Mutants of a nanobody designed against a PepSY domain-containing protein

The target was a PepSY domain-containing protein from Alphaproteobacteria: MVTAEPSRGPVFIAGDQPVTEDQLRQKLQSDGWSNVQIVRDGRYLEAIGSKSGQTTKVSVDAQTGRLRSADDDDED

The starting binder was a nanobody (VHH): EVQLVESGGGLVKPGGSLRLSCAASGFTIRRNLMAWFRQAPGKEREFVSAIFRGGSPNSADSVKGRFTISRDNAKNSLYLQMNSLRAEDTAVYYCAAVREGGGEQTFGYWGQGTLVTVSS

The predicted pose of the binder on its target:
Amino acid sequence: MVTAEPSRGPVFIAGDQPVTEDQLRQKLQSDGWSNVQIVRDGRYLEAIGSKSGQTTKVSVDAQTGRLRSADDDDED
Amino acid sequence: EVQLVESGGGLVKPGGSLRLSCAASGFTIRRNLMAWFRQAPGKEREFVSAIFRGGSPNSADSVKGRFTISRDNAKNSLYLQMNSLRAEDTAVYYCAAVREGGGEQTFGYWGQGTLVTVSS
């Protein structure tokens, strides 16, 4: 088993880091998203848009290209 | 049963202010991504502002510096302070929430909306 970083999600954007807004937008459009709005929240890129008729968000760590994991959001 | 109930909409003159409220029940807003969206007649619903689990606010460029999102965890409520209102801000404003989880999530909870009209 390859041990990924604890509390890190799977790779969502492969390639050069840091991930740019353009890279994320292209990935989401290719995945069928529309009306994509991207904002930065610290090290994360937060995208909100429409996918399959539902308003959806994705959170990507710009420094690693990985999806934000639920464990990364433990603030209590 | 999960509910989000918006209030505080109304008629306001350009340059005026309104404060929208969203009372949540059936879940705790503290750990959830909360957001405001708006939809003008004949247009697609658009993102207005979000407050992330860590409390960081983010807003669409069209409202930055004018709108401030906040929440009160004790009252389980979300707020949108809207200042320097313009005619193009006229829309039905919706409160929405993402269910708890990680990277890709759907806004699964929506209110019925509150109308804001900005008109002379």

The site lay mainly on the target's strands and the loops beside them. The binder's CDR3 paired its backbone with target Thr55 and Lys57, its CDR2 met target Val39, Asp41 and Glu46, and its framework residues Phe37 and Phe47 covered target Ile48. All structures and outcomes here were computed, and none was measured. Numbering runs sequentially along each chain and follows no antibody scheme. Each mutant was made from, and compared with, the best design so far, called the template.

The first mutation changed glutamate 104 to glutamine in CDR3, where the glutamate lay against target Trp33 and Thr56 and formed a salt bridge with Lys51. The mutant scored level with the template and was set aside. Glutamine kept the packing without the salt bridge, which suggested that the charge added little.

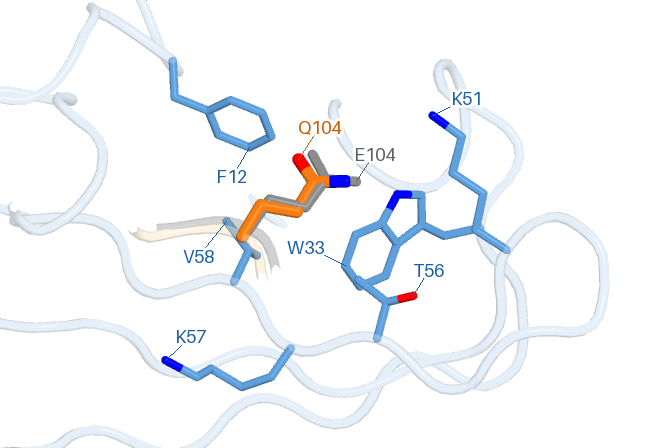
Glutamate 104 to glutamine near target Trp33, Lys51 and Thr56, with the old side chain in gray, the new one in orange and target residues in blue. These views use one predicted model apiece and draw its polar contacts as dashes; a bond that most other predictions lack is treated as absent in the text.

Glycine 102 to isoleucine altered a CDR3 residue that only grazed target Lys57, Arg68, Ser69 and Ala70. Predicted binding was about the same, and the glycine stayed. Isoleucine made no firm contact, while binder Gly103 lost its backbone hydrogen bonds to target Ser59 and Arg68. There seemed to be no pocket for a hydrophobic group to fill.

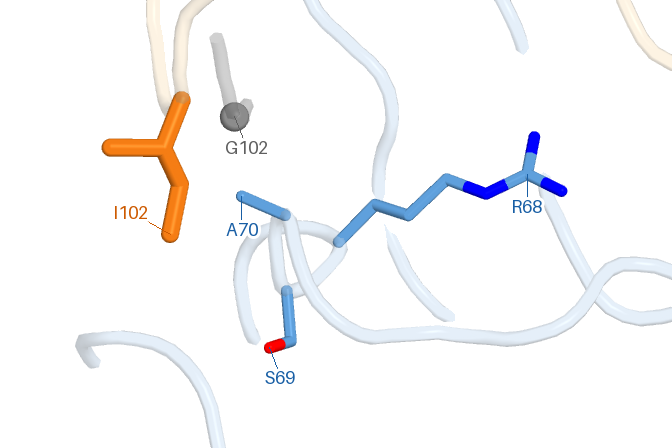
Glycine 102 to isoleucine, beside target Arg68, Ser69 and Ala70.

Glycine 102 to aspartate put a charge at the same lightly engaged position. This mutant also matched the template in silico and was not kept. Aspartate merely brushed target Ala70 and formed no salt bridge with Arg68. Binder Gly103 again lost its hydrogen bonds, so these were probably dispensable.

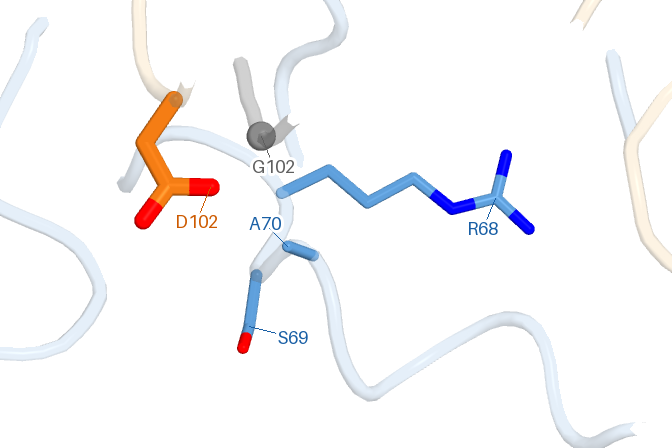
Glycine 102 to aspartate, beside target Arg68, Ser69 and Ala70.

In CDR1, arginine 30 to serine shortened a residue that had no lasting contact with the target. Expected affinity hardly moved, and the template stood. Serine made no stable contact either, as would suit a position outside the interface.

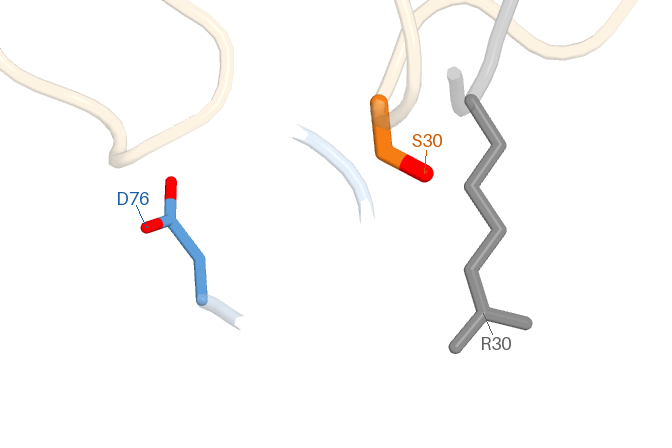
Arginine 30 to serine, with target Asp76.

Glutamine 105 to asparagine trimmed a CDR3 residue that held target Lys57 through backbone pairing, a side-chain hydrogen bond and packing. The mutant was predicted to bind about as well as the template, which was retained. Asparagine preserved only the backbone pairing, implying that the side-chain contacts mattered little.

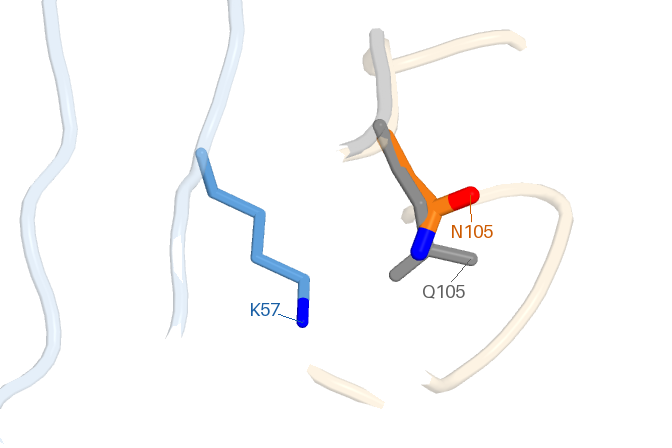
Glutamine 105 to asparagine, next to target Lys57.

Arginine 30 to isoleucine replaced the unengaged CDR1 arginine with a hydrophobic residue. The result was a tie in silico, so arginine remained. Like serine, isoleucine found no steady partner, and the position appeared indifferent to these changes in chemistry.

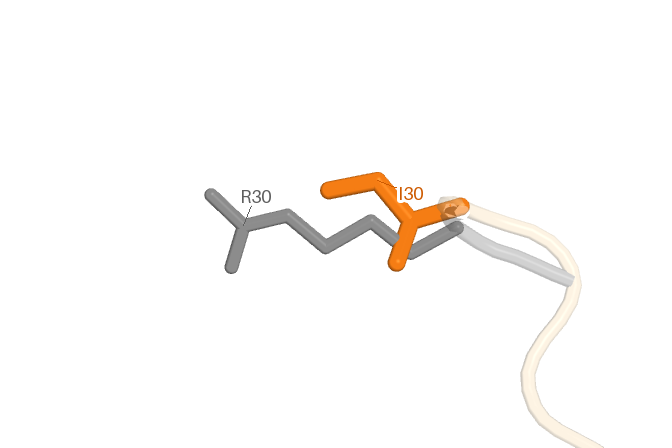
Arginine 30 to isoleucine, with the old binder laid onto the new pose and no target residue close enough to draw.

Glutamine 105 to tyrosine placed an aromatic ring where glutamine had lain along target Lys57 and hydrogen-bonded to it. The mutant scored below the template and was dropped. It could not be placed reliably on the target, so its contacts were unknown. Since the smaller asparagine had been tolerated, the ring may have been too bulky beside the paired backbones.

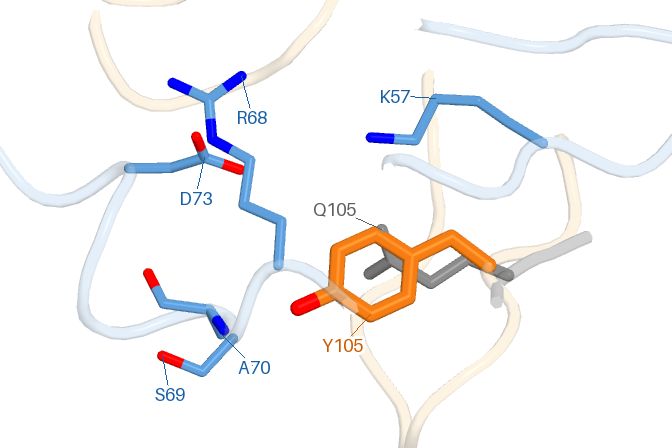
Glutamine 105 to tyrosine, with target Lys57, Arg68 and Asp73.

Valine 98 to lysine changed a CDR3 residue in marginal contact with target Lys57. The mutation was predicted to destabilize the complex, and valine was kept. No dependable binding geometry emerged, which left repulsion between the new lysine and target Lys57 as only a plausible explanation.

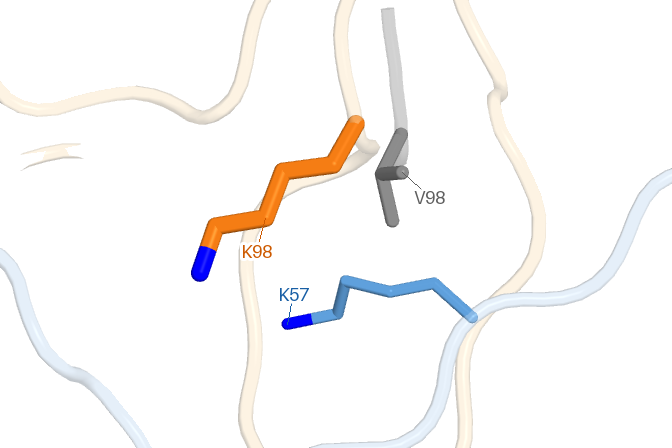
Valine 98 to lysine, near target Lys57.

Further along CDR3, threonine 106 to leucine replaced a residue resting on target Gln54. Predicted affinity was essentially unchanged, and the mutation was not carried forward. Leucine reached both Gln54 and Thr56 of the target, and binder Arg31 gained a salt bridge to target Glu75. These added contacts apparently brought little net benefit.

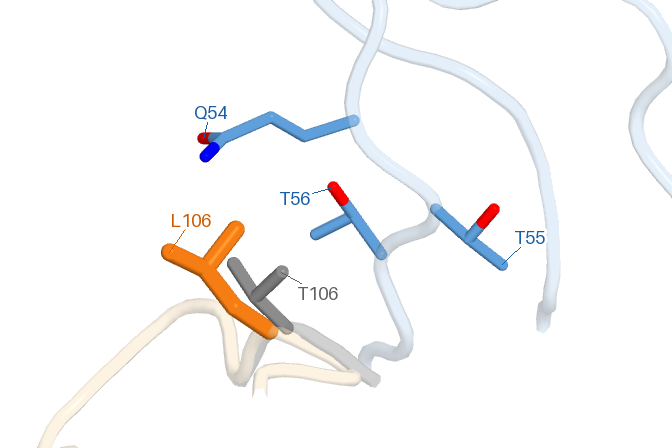
Threonine 106 to leucine, alongside target Gln54, Thr55 and Thr56.

In CDR2, asparagine 58 to isoleucine replaced a polar residue that leaned on target Val39. This mutant outperformed the template in silico and took its place. Isoleucine contacted target Gln37, Val39 and Ile48, and the binder shifted, losing some contacts, including the hydrogen bond from its Glu44 to target Asn35. A branched hydrocarbon probably suited the nonpolar valine and isoleucine surface better than an amide did.

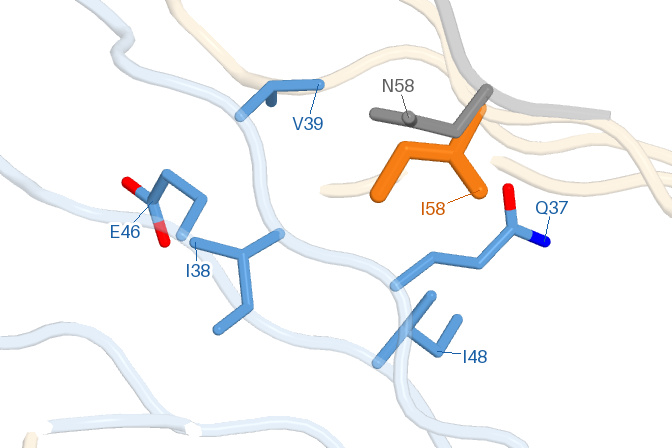
Asparagine 58 to isoleucine near target Gln37, Val39 and Ile48, with the old binder laid onto the new pose.

Threonine 106 to proline was made in this new template, where the threonine touched target Gln54 and Thr56. The mutant was predicted to bind worse and was discarded. Proline kept only the Gln54 contact, although binder Phe107 regained a backbone hydrogen bond to target Thr55. Reaching Thr56 had not helped leucine, so the cost may have come from proline's constraint on the backbone more than from the lost contact.

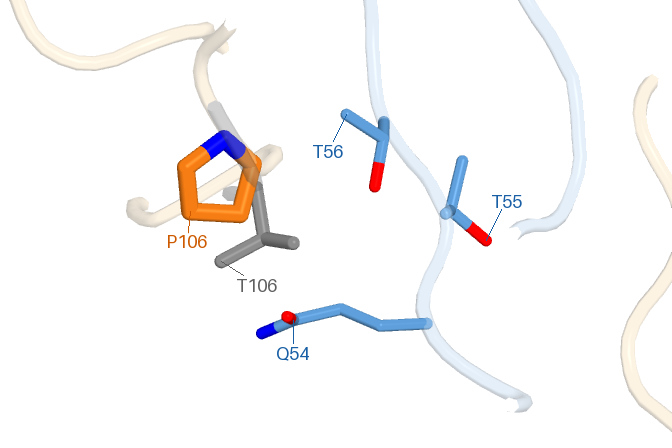
Threonine 106 to proline, alongside target Gln54, Thr55 and Thr56.

Proline 57 to threonine altered a CDR2 residue that just skimmed target Val39. The mutant scored above the template and replaced it, carrying Ile58 along. Threonine touched Val39 just as lightly, and binder Phe107 lost contact with target Ile48, so the contacts did not explain the gain. Removing the proline may have let the CDR2 backbone settle more comfortably.

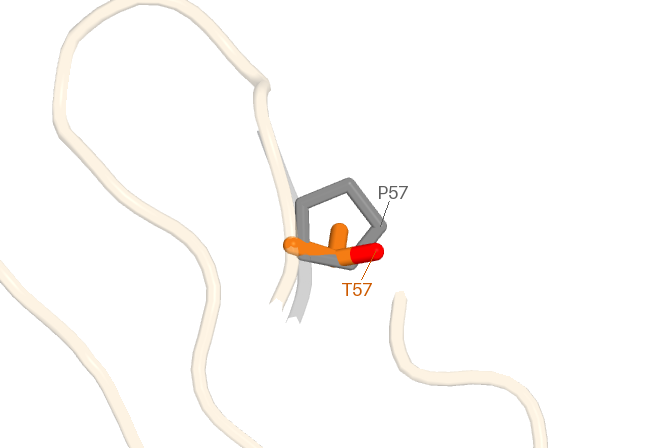
Proline 57 to threonine, with no target residue close enough to draw.

Glycine 54 to lysine added a side chain to a CDR2 residue whose backbone hydrogen-bonded to target Asp41. The mutation was expected to enhance affinity, and it joined Thr57 and Ile58 in the template. Lysine kept that bond and lay against target Asp41 and Gly42, while binder Arg53 gained a backbone hydrogen bond to Asp41. The added packing and a positive charge near an acidic residue may both have helped, though the lysine formed no salt bridge.

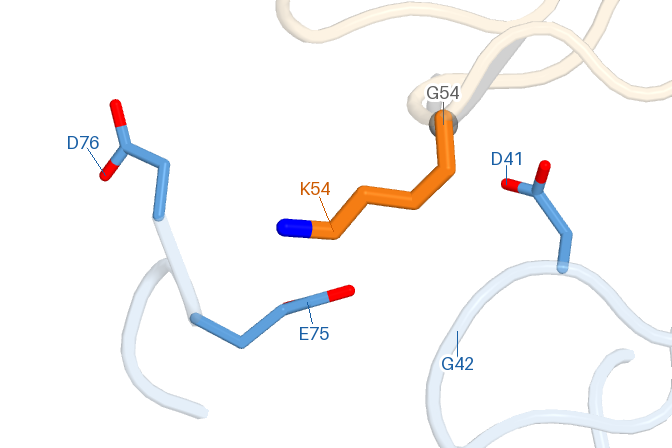
Glycine 54 to lysine, with target Asp41, Gly42, Glu75 and Asp76.

Leucine 33 to isoleucine moved the branch point of a CDR1 side chain that sat against target Lys57. The complex was predicted to be about equally stable, and leucine stayed. Isoleucine made the same contact, so either shape seemed able to cover the lysine's hydrocarbon stem.

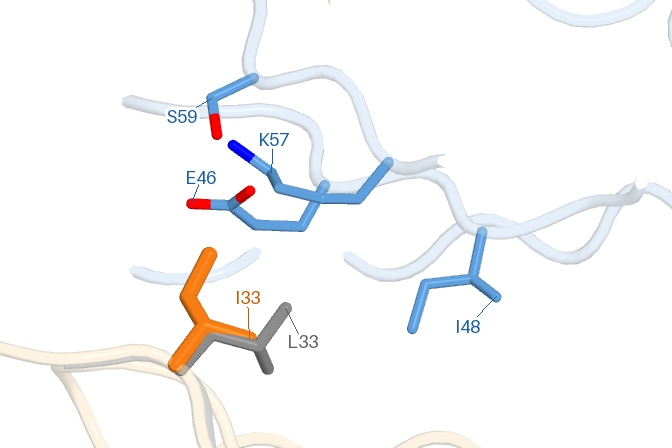
Leucine 33 to isoleucine, with target Glu46, Ile48 and Lys57.

Glycine 55 to alanine added a methyl group to another CDR2 residue with a backbone hydrogen bond to target Asp41. The mutant scored on a par with the template and was not adopted. Alanine lost the bond and stayed only loosely in touch with Asp41, which the neighboring CDR2 residues probably held well enough.

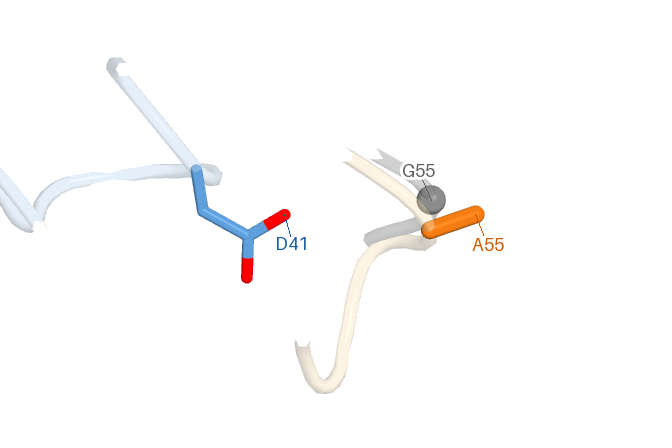
Glycine 55 to alanine, beside target Asp41.

Glutamate 104 to tryptophan enlarged a CDR3 residue that now touched and hydrogen-bonded to target Trp33, paired with Lys51 and sat near the like charge of Asp31. The mutant scored far below the template and was rejected. Tryptophan spread over target Phe12, Trp33, Lys51, Thr56 and Val58, but the polar bonds disappeared and binder Phe107 came away from target Thr55. Glutamine had given up the salt bridge harmlessly in an earlier template, so the ring's bulk or lower polarity was the likelier cause.

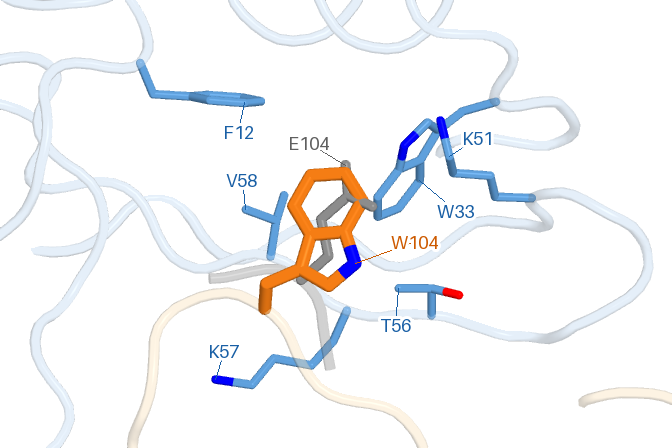
Glutamate 104 to tryptophan, among target Phe12, Trp33, Lys51, Thr56 and Val58.

Serine 56 to leucine changed a CDR2 residue that nestled against target Val39 and Asp41, hydrogen-bonding to Asp41 and to the backbone of Arg40. The mutation was expected to reduce affinity greatly, and serine was retained. Leucine still touched Val39 and Asp41 but made none of the hydrogen bonds, and binder Phe52 lost contact with target Asp41 and Ile48. A small hydroxyl apparently fitted where a larger nonpolar group left polar partners unsatisfied.

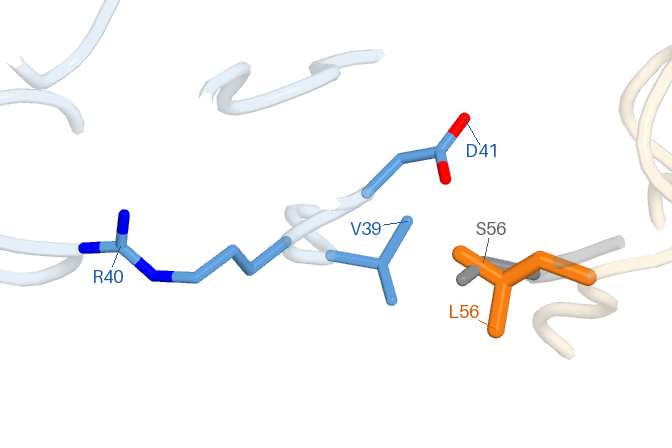
Serine 56 to leucine, against target Val39, Arg40 and Asp41.

The best design combined glycine 54 to lysine, proline 57 to threonine and asparagine 58 to isoleucine. It scored far above the starting binder, and its interface was predicted with confidence.

Its sequence was: EVQLVESGGGLVKPGGSLRLSCAASGFTIRRNLMAWFRQAPGKEREFVSAIFRKGSTISADSVKGRFTISRDNAKNSLYLQMNSLRAEDTAVYYCAAVREGGGEQTFGYWGQGTLVTVSS

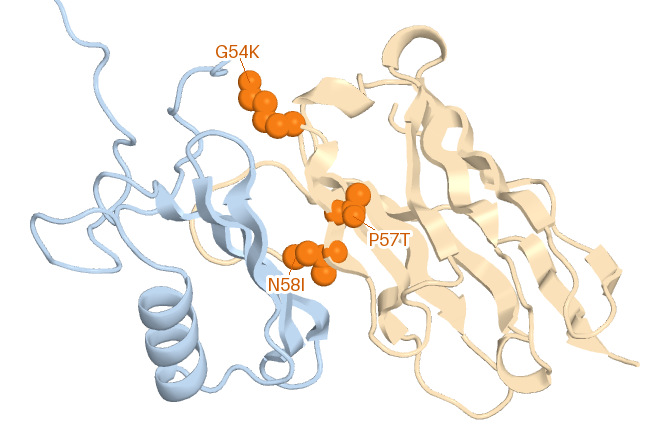
The whole final complex, with the target in pale blue, the binder in pale orange and the side chains of binder Lys54, Thr57 and Ile58 as orange spheres.

Overall, the predictions favored a close fit between CDR2 and the target from Gln37 to Gly42. In the binder, that meant a branched hydrophobic residue at 58 over target Val39 and Ile48, a small hydrogen-bonding serine at 56 facing target Arg40 and Asp41, lysine at 54 beside target Asp41, and threonine in preference to proline at 57. Binder Phe37, Phe47, Phe52 and Phe107 supplied packing around target Ile48 and Thr55, although none was varied.

Along the target strand from Gln54 to Lys57, the predictions favored keeping CDR3 much as it was, with glutamate or glutamine at binder position 104, an amide at 105, and threonine or leucine at 106. Leucine and isoleucine served equally at binder position 33, and the mutations tried at 30, 55 and 102 made little difference. The changes to avoid in the binder were large aromatic rings at 104 and 105, lysine at 98, proline at 106 and a bulky nonpolar residue at 56.